# Mutating a nanobody against a Streptomyces PRC domain protein

The target was a PRC domain containing protein from Streptomyces.

Target sequence: MWTAPEQLDGPLGDDVIGYDVQAPDGSVGPVVRLSPVPGFDHLVIDAGVWKFGRSVVVPAGMVTAVEHGERVIKVRCTREEIKDAPRFERDQDTGDLFYLRRLGAHYESLTAAAG

Starting nanobody, numbered sequentially rather than by an antibody scheme: QVQLVESGGGLVQPGGSLRLSCAASGFPLDDYDVLYIGWFRQAPGQGLEAVAAIITKSGNTYYADSVKGRFTISRDNSKNTLYLQMNSLRAEDTAVYYCAARPLVDYLYGDPLDYWGQGTLVTVSS

This is the structural model for those sequences.
């Protein structure tokens, strides 16, 4: 969940900041930063322009591809699933373990449902 | 110093076209320390609406549903200029249009500063 899949071309590094995050149902927005919390690797994405109204957090385990030539990150979760995820109120909440565990439970429920 | 200057606004009939330009100085439009650059508009008595944007690293574009298929955003990095081609204009498109860029900033100290132009008025009226 929090670890990017092994099939990616290397770990997610700071070079992906600014990349467009693409869900199966459309763009989520550009990456603003990577996780500061060990063991809870995630992307913070500015989705304000893309009608989410604010930044969102996606666990690194949702990444399916990093396309450095196109500067795109593809994720398996949909925009609707991201919209339904637990929200945070303040920037510092993205490093809060209580929030991250709730977020993880949300995304784990998605993979369990898919089987 | 960073400056964005819009031009190309004016009065146009419904169904007409306009092309807006935004000349940027003080930073390159393909600068990867800027997350995106785009067009925003504000009609009288309404809030600010995102119209179209380009993610600087990928070149991928976003369009508001209300303008998709009618407006085209583009940039010319050699002229450091952002464009908005507006076709099939409607009365609802009447607004002040702003060019704006979102710099990549650390969120630790509140909201990032965005760079904004002064705006250009587009009036669509018979």

All structures and binding outcomes here were predicted by computation, and none was measured in an experiment.

## Variant 1

The binder received Tyr36Gly in CDR1 and Leu108His in CDR3. Tyr36 had rested against target Pro30, Val49 and Trp50, while Leu108 had grazed target Asp91.

The modelled interaction got weaker, and the starting design was kept. No reliable binding pose emerged. Removing an aromatic ring from a nonpolar patch was a plausible cause, although the histidine may have contributed.

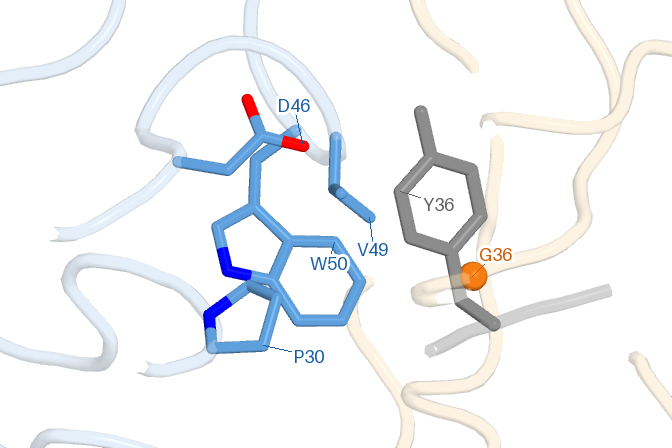
Tyr36Gly, with the old side chain gray, the new residue orange, and target Pro30, Asp46, Val49 and Trp50 blue. Each close-up shows one of several predicted models, with close polar atoms joined by dashes; the description keeps to bonds found in a majority of the models.

## Variant 2

Tyr107Arg and Asp114Thr made CDR3 more positive. Tyr107 had lain against target Val32 and Asp91, and Asp114 had no lasting contact.

The calculation favored the pair, which became the best design so far. Arg107 only brushed target Asp91 and Thr114 had no steady partner, but binder Leu108 settled against target Val32, Val44 and Asp91. The gain may have come from this repacking, or from a charge better suited to nearby target carboxylates.

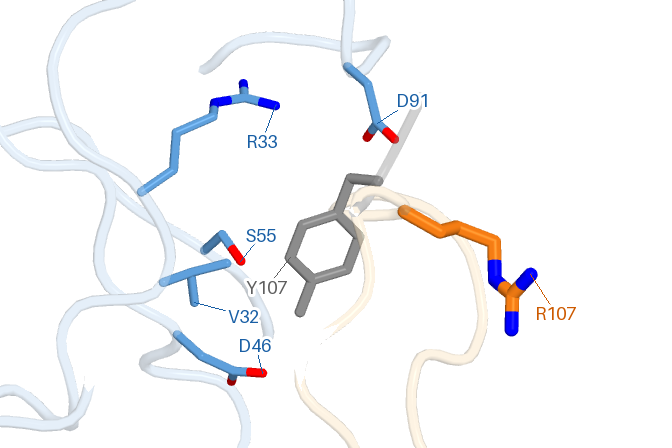
Tyr107Arg near target Val32, Arg33, Asp46 and Asp91.

## Variant 3

Tyr32Val in CDR1 accompanied Leu104Arg and Tyr109Phe in CDR3. Tyr32 had hydrogen-bonded to target Arg71, and Leu104 had touched target Ile17. Tyr109 had contacted target Glu89 and Arg90, with a backbone hydrogen bond to Asp91.

This was a poorer predicted binder. Val32 lost target Arg71, and Phe109 added target Phe88 but lacked the backbone bond. Arg104 stayed against nonpolar target Ile17, where its charge may have been costly.

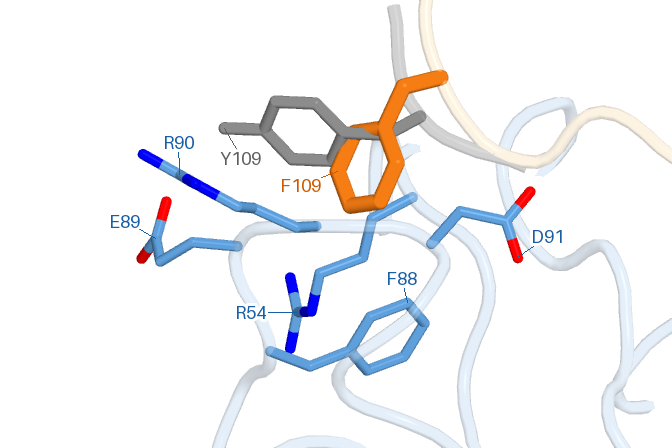
Tyr109Phe beside target Phe88, Glu89, Arg90 and Asp91.

## Variant 4

Ser58Trp enlarged a CDR2 residue lying against target Arg71, and Pro112Lys replaced a CDR3 residue just within reach of target Asp46.

The variant was disfavored by the calculation. Trp58 hydrogen-bonded to the backbone of target Ile17, and Lys112 formed a salt bridge with target Asp91. However, the binder moved, separating its Tyr32 from target Arg71 and its Ile55 from target Asp20. The new bonds apparently did not repay the disturbance.

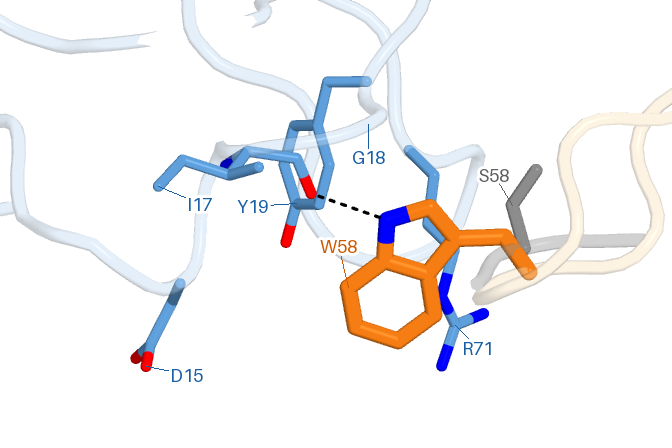
Ser58Trp near target Ile17, Gly18, Tyr19 and Arg71, with the old binder superimposed on the new pose.

## Variant 5

Asp31Gly altered a CDR1 residue with no stable contact, and Val105Ile a CDR3 residue that skimmed target Val32.

Predicted binding weakened. Neither new residue engaged the target steadily. Binder Tyr36 gained a hydrogen bond to target Asp46, while Tyr32 and Lys57 lost theirs to target Arg71 and the Asp15 backbone, respectively. The effect seemed indirect, since contacts at the mutated positions did not explain it.

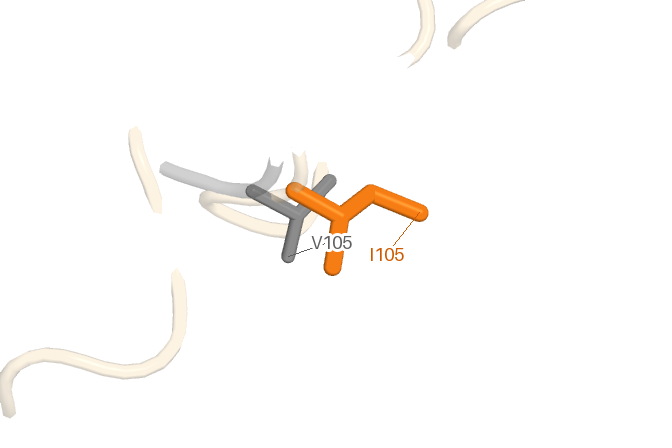
Val105Ile, with no target residue close enough to draw.

## Variant 6

Ile55Val in CDR2 and Leu108Val in CDR3 shortened two nonpolar side chains. Ile55 had covered target Asp20, Gly29, Pro30 and Trp50, and Leu108 had met target Val32, Arg33, Val44 and Asp91.

The result was a weaker modelled interaction. In a shifted pose, Val55 reached only target Gly18 and Pro30, and Val108 scarcely met target Asp91. One or both valines were probably too short to fill the vacated space.

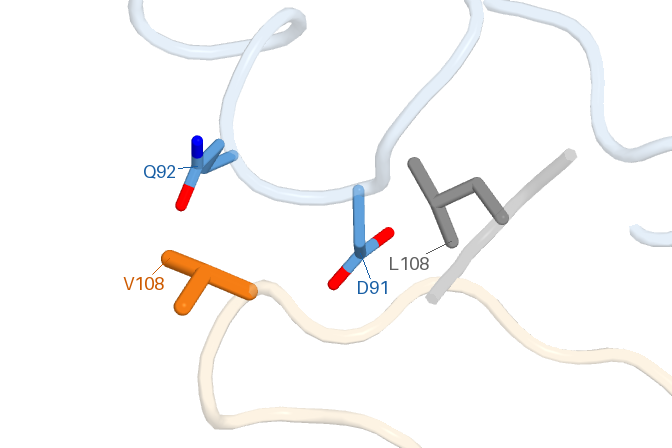
Leu108Val near target Asp91 and Gln92, with the old binder superimposed on the new pose.

## Variant 7

Leu35Asp, Ser58His, Asn60Lys and Leu104Phe spanned all three CDRs. Leu35 had lightly touched the target around Pro30, Ser58 and Leu104 had contacted target Arg71 and Ile17, respectively, and Asn60 had hydrogen-bonded to target Asp20.

The calculation strongly disfavored this combination and gave no dependable pose. A carboxylate on a nonpolar surface or loss of the asparagine's bond could have been responsible, but the mutations could not be separated.

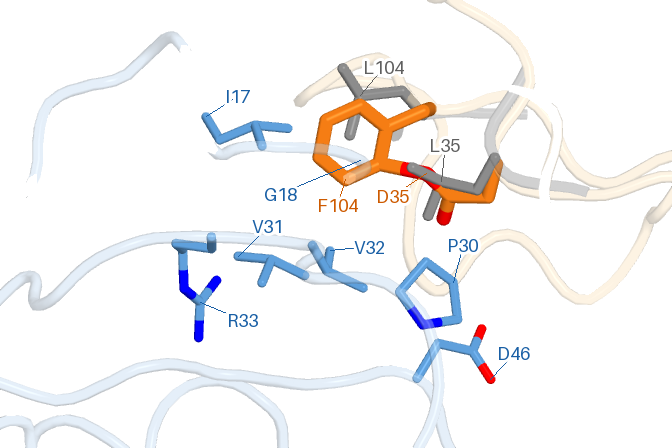
Leu104Phe and Leu35Asp near target Ile17, Pro30 and Val32, with the variant superimposed on the earlier design's pose.

## Variant 8

Tyr32Gly and Tyr109Asp removed two rings, one in CDR1 bonded to target Arg71 and one in CDR3 lying along target Glu89 and Arg90.

Predicted binding was essentially unchanged, so variant 2 remained the best design so far. Gly32 had no steady partner, Asp109 only grazed target Arg90, and binder Ala53 gained contact with target Val49. Either the tyrosines contributed little, or other changes offset their loss.

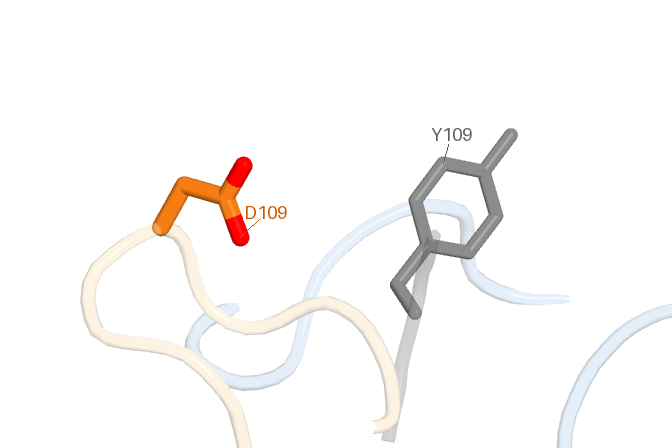
Tyr109Asp, with the old binder superimposed on the new pose and no target residue near enough to draw.

## Variant 9

Asp31Gly in CDR1 was combined with Arg102Leu and Pro103Ile in CDR3. Of the old residues, only Arg102 had a stable partner, forming a salt bridge with target Asp46.

The modelled interaction got stronger, and all three mutations were carried forward. Leu102 lay against target Asp46 in a shifted pose. Binder Ser58 hydrogen-bonded to target Asp20 and framework Phe40 reached target Phe52, although binder Tyr32 left target Arg71. Exposed salt bridges often contribute little, because both charges must shed water, so the new fit may have outweighed this one.

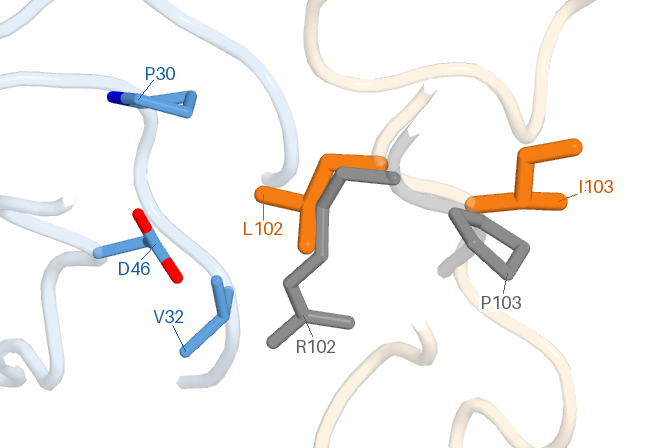
Arg102Leu and Pro103Ile near target Pro30, Val32 and Asp46.

## Variant 10

Leu102Arg, Ile103Pro, Arg107Tyr and Thr114Asp restored the original CDR3. In variant 9, Leu102 had touched target Asp46, Arg107 had formed a salt bridge with target Asp14, and Thr114 had met target Phe52. Ile103 had no steady contact.

This made a far poorer predicted binder. Arg102 regained its salt bridge and Tyr107 met target Val32, but the pose moved, and binder Phe40 and Asp114 were off target Phe52. Only Gly31 now differed from the start, suggesting that the earlier gains depended on the CDR3 mutations as a group.

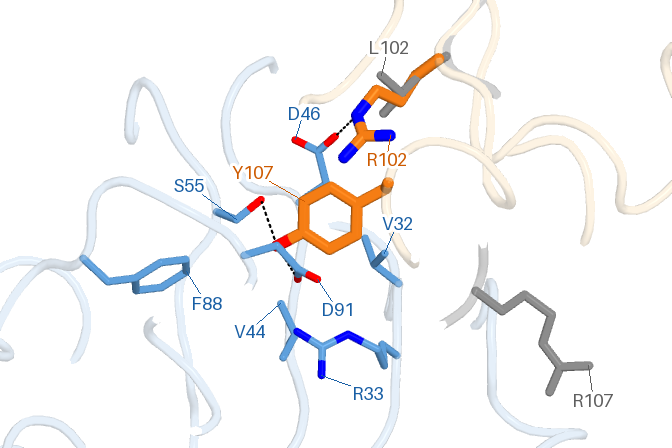
Arg107Tyr and Leu102Arg near target Val32, Asp46 and Asp91, with the old binder superimposed on the new pose.

## Variant 11

Asn60Ser in CDR2 joined Leu102Arg and Pro112Tyr in CDR3. The old residues had contacted target Asp20, Asp46 and Val32, respectively.

The calculation disfavored the set. Each replacement kept its partner, and Arg102 added a salt bridge. The cost may have arisen elsewhere in CDR3, where Asp111 lost its salt bridge to target Arg33 and Thr114 left target Phe52.

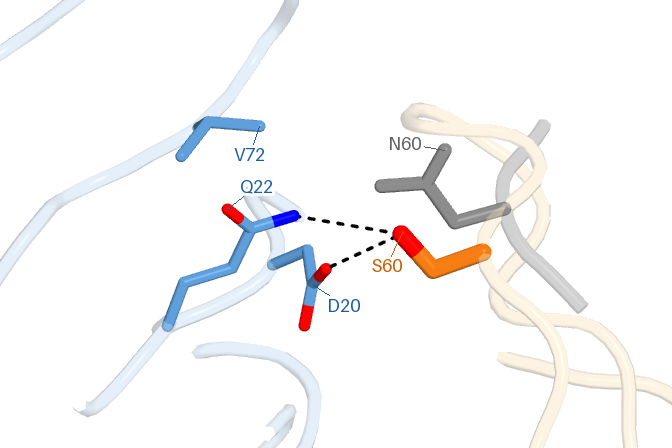
Asn60Ser beside target Asp20, Gln22 and Val72.

## Variant 12

Ile55Arg and Tyr62Arg in CDR2 came with Leu102Arg and Pro112Val in CDR3. Ile55 had rested on target Asp20 and Pro30, and Tyr62 had hydrogen-bonded to target Asp20 and Ser27. Leu102 and Pro112 had touched target Asp46 and Val32.

The modelled interaction became much weaker, with no trustworthy pose. Despite the nearby target aspartates, three long, charged side chains probably suited these closely fitted positions poorly.

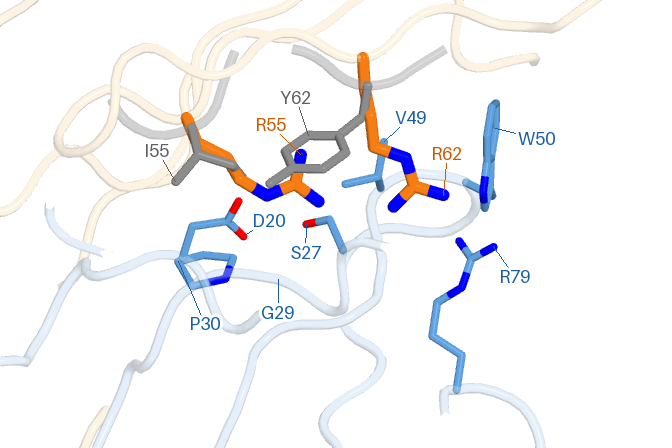
Ile55Arg and Tyr62Arg near target Asp20, Ser27, Pro30 and Val49.

## Variant 13

Asn60Pro changed the CDR2 residue hydrogen-bonded to target Asp20. Asp111Phe, Pro112Asp and Thr114Ile changed the CDR3 partners of target Arg33, Val32 and Phe52.

The variant was heavily disfavored by the calculation and could not be placed with confidence. Proline cannot donate a hydrogen bond, and aspartate is a poor neighbor for valine, so either might have contributed.

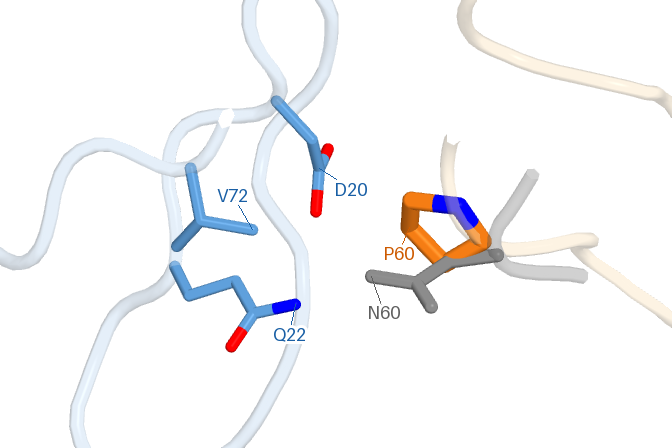
Asn60Pro beside target Asp20, Gln22 and Val72.

## Variant 14

Leu35Ile reshaped a CDR1 side chain lying on target Pro30 and Val32. Leu104Tyr enlarged a CDR3 side chain that brushed target Ile17 and Val32.

A much poorer predicted binder resulted. Tyr104 hydrogen-bonded to the backbone of target Val32, and Ile35 met target Gly18 and Pro30. Meanwhile, binder Tyr36 lost target Pro30 and binder Ser58 lost target Asp20, suggesting that the new shapes disrupted more valuable contacts.

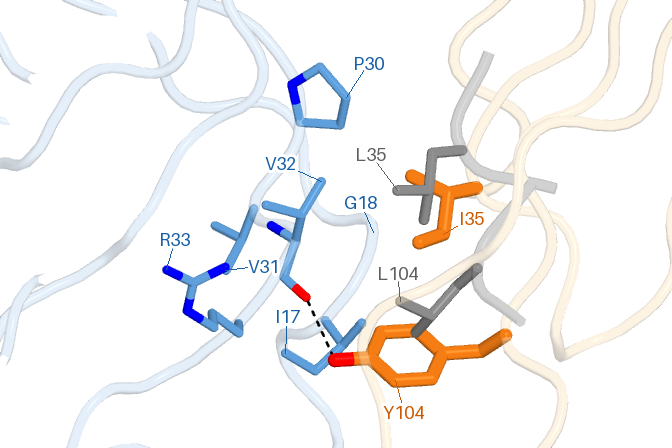
Leu35Ile and Leu104Tyr near target Ile17, Gly18, Pro30 and Val32.

## Variant 15

Ile55Phe and Thr56Val in CDR2 accompanied Asp111Tyr and Pro112Thr in CDR3. Ile55 had touched target Asp20 and Pro30, while Thr56 had no steady partner. Asp111 had formed a salt bridge with target Arg33, and Pro112 had met target Val32.

This was a better predicted binder and became the best design so far. Phe55 spread across target Asp20, Ser27, Gly29, Pro30 and Val49. Thr112 retained target Val32, and Val56 and Tyr111 made no lasting contact. A flat ring over the exposed backbone around a glycine plausibly explained the gain, though no variant isolated it.

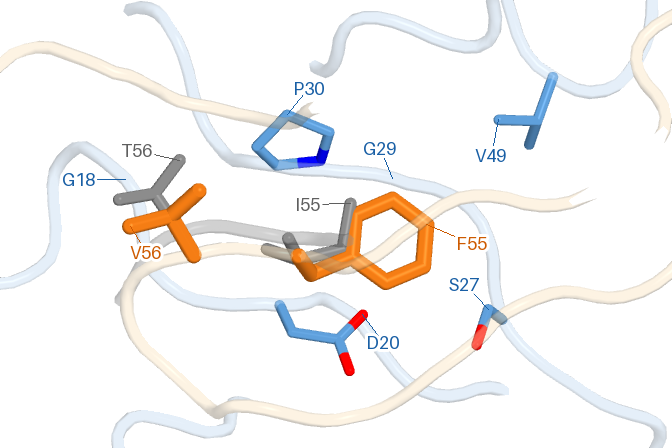
Ile55Phe and Thr56Val near target Asp20, Ser27, Gly29, Pro30 and Val49.

## Variant 16

Leu35Phe in CDR1 was combined with Arg107Phe and Thr112Ala in CDR3. Leu35 had sat on target Pro30, Arg107 had skimmed target Asp14 and Ile17, and Thr112 had touched target Val32.

Modelled binding weakened sharply. Phe35 reached target Ile17, Gly18, Pro30 and Val32, but Phe107 and Ala112 held no steady contact, and binder Phe55 lost target Ser27. Crowding at position 35 or loosening of CDR3 may have been responsible.

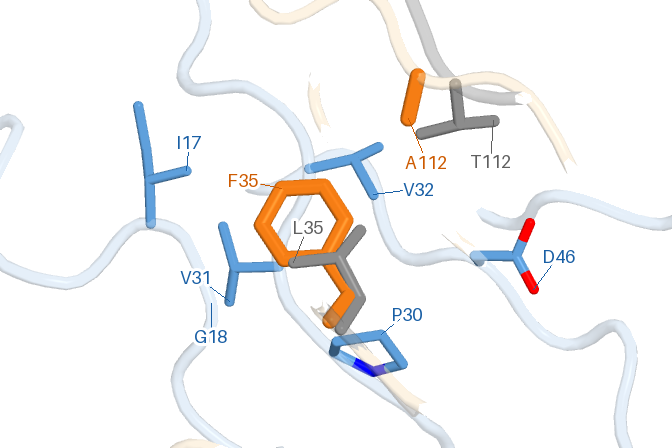
Leu35Phe and Thr112Ala near target Ile17, Gly18, Pro30 and Val32.

## Variant 17

Gly31Asp changed a CDR1 residue without stable contacts, while Phe55Ile and Lys57Ile altered CDR2. Phe55 had covered the patch around target Pro30. Lys57 had hydrogen-bonded to the backbone of target Ile17 and lain against Gly18 and Arg71.

The calculation disfavored the variant by a wide margin. Ile55 kept only target Asp20 and Pro30, and Ile57 touched target Gly18, Tyr19 and Arg71 without the hydrogen bond. Both losses probably mattered.

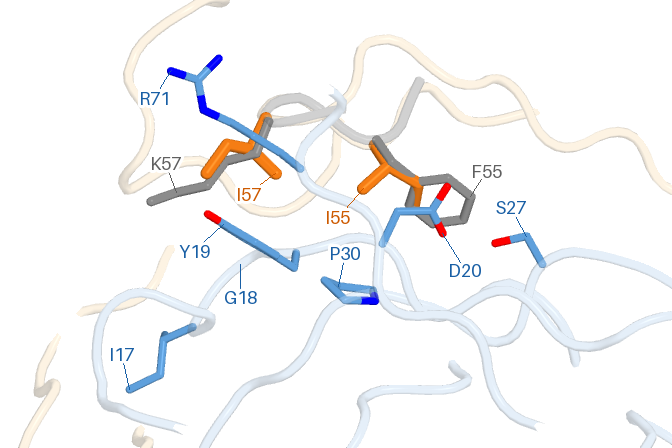
Phe55Ile and Lys57Ile near target Ile17, Asp20, Pro30 and Arg71.

## Variant 18

Phe55Ile and Lys57Ile replaced the same CDR2 ring and hydrogen-bond donor, now alongside Leu104Ile and Thr112Ala in CDR3. Leu104 had grazed target Ile17 and Val32, and Thr112 had rested on target Val32.

The modelled interaction was far weaker. The CDR2 isoleucines behaved as in variant 17, Ile104 just reached target Ile17, and Ala112 lost target Val32. The repeated outcome pointed to the shared CDR2 pair, without separating its members.

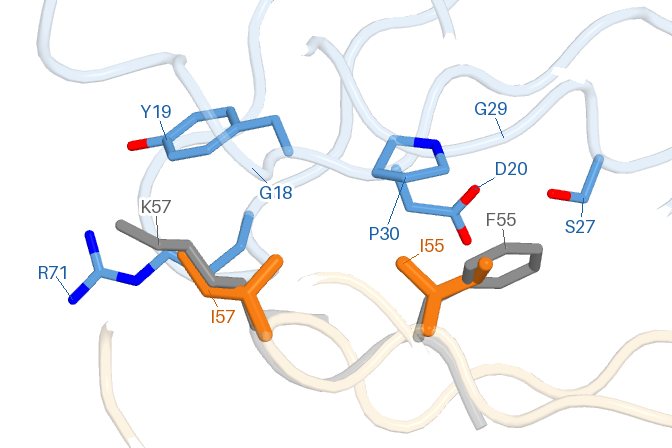
Phe55Ile and Lys57Ile near target Gly18, Asp20, Gly29, Pro30 and Arg71.

## What the predictions favored

Variant 15 was the best overall, a far better predicted binder than the start, with a moderately confident interface. It carried Asp31Gly, Ile55Phe, Thr56Val, Arg102Leu, Pro103Ile, Tyr107Arg, Asp111Tyr, Pro112Thr and Asp114Thr.

Final sequence: QVQLVESGGGLVQPGGSLRLSCAASGFPLDGYDVLYIGWFRQAPGQGLEAVAAIFVKSGNTYYADSVKGRFTISRDNSKNTLYLQMNSLRAEDTAVYYCAALILVDRLYGYTLTYWGQGTLVTVSS

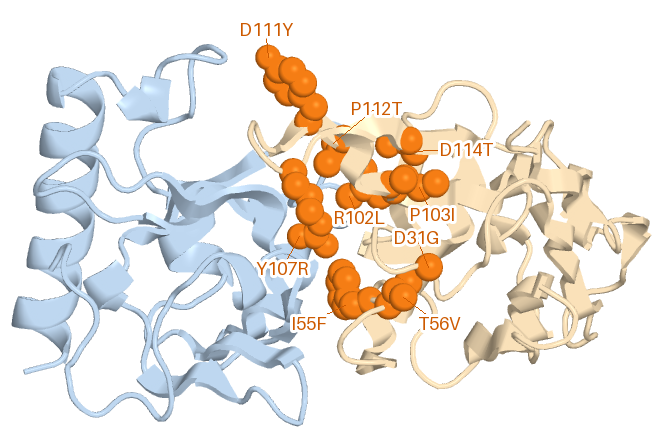
The final complex, with the target pale blue, the binder pale orange and side chains differing from the start as orange spheres.

The predictions favored nonpolar cover over target Pro30, supplied by an aromatic ring at binder position 55 together with Leu35 and Tyr36. Beside it they favored hydrogen-bond donors in CDR2: Lys57 for the backbone of target Ile17, small polar Ser58 and Asn60 for target Asp20, and Tyr62 for the backbone of target Val49.

In CDR3, the favored contacts were uncharged: Leu102 on target Asp46, Thr112 on target Val32 and Thr114 on target Phe52. Binder framework residues Leu48 and Trp116 also met that phenylalanine, and binder Ala50 met target Val49.

Disfavored variants stripped the ring from binder position 36, shortened or charged 55, enlarged 58, or replaced Leu35, Lys57, Asn60 or Leu104. Because mutations came in groups, each of these warnings remained an inference. Overall, the predictions favored preserving the fit around target Asp20 and Pro30 over adding a salt bridge or hydrogen bond at its expense.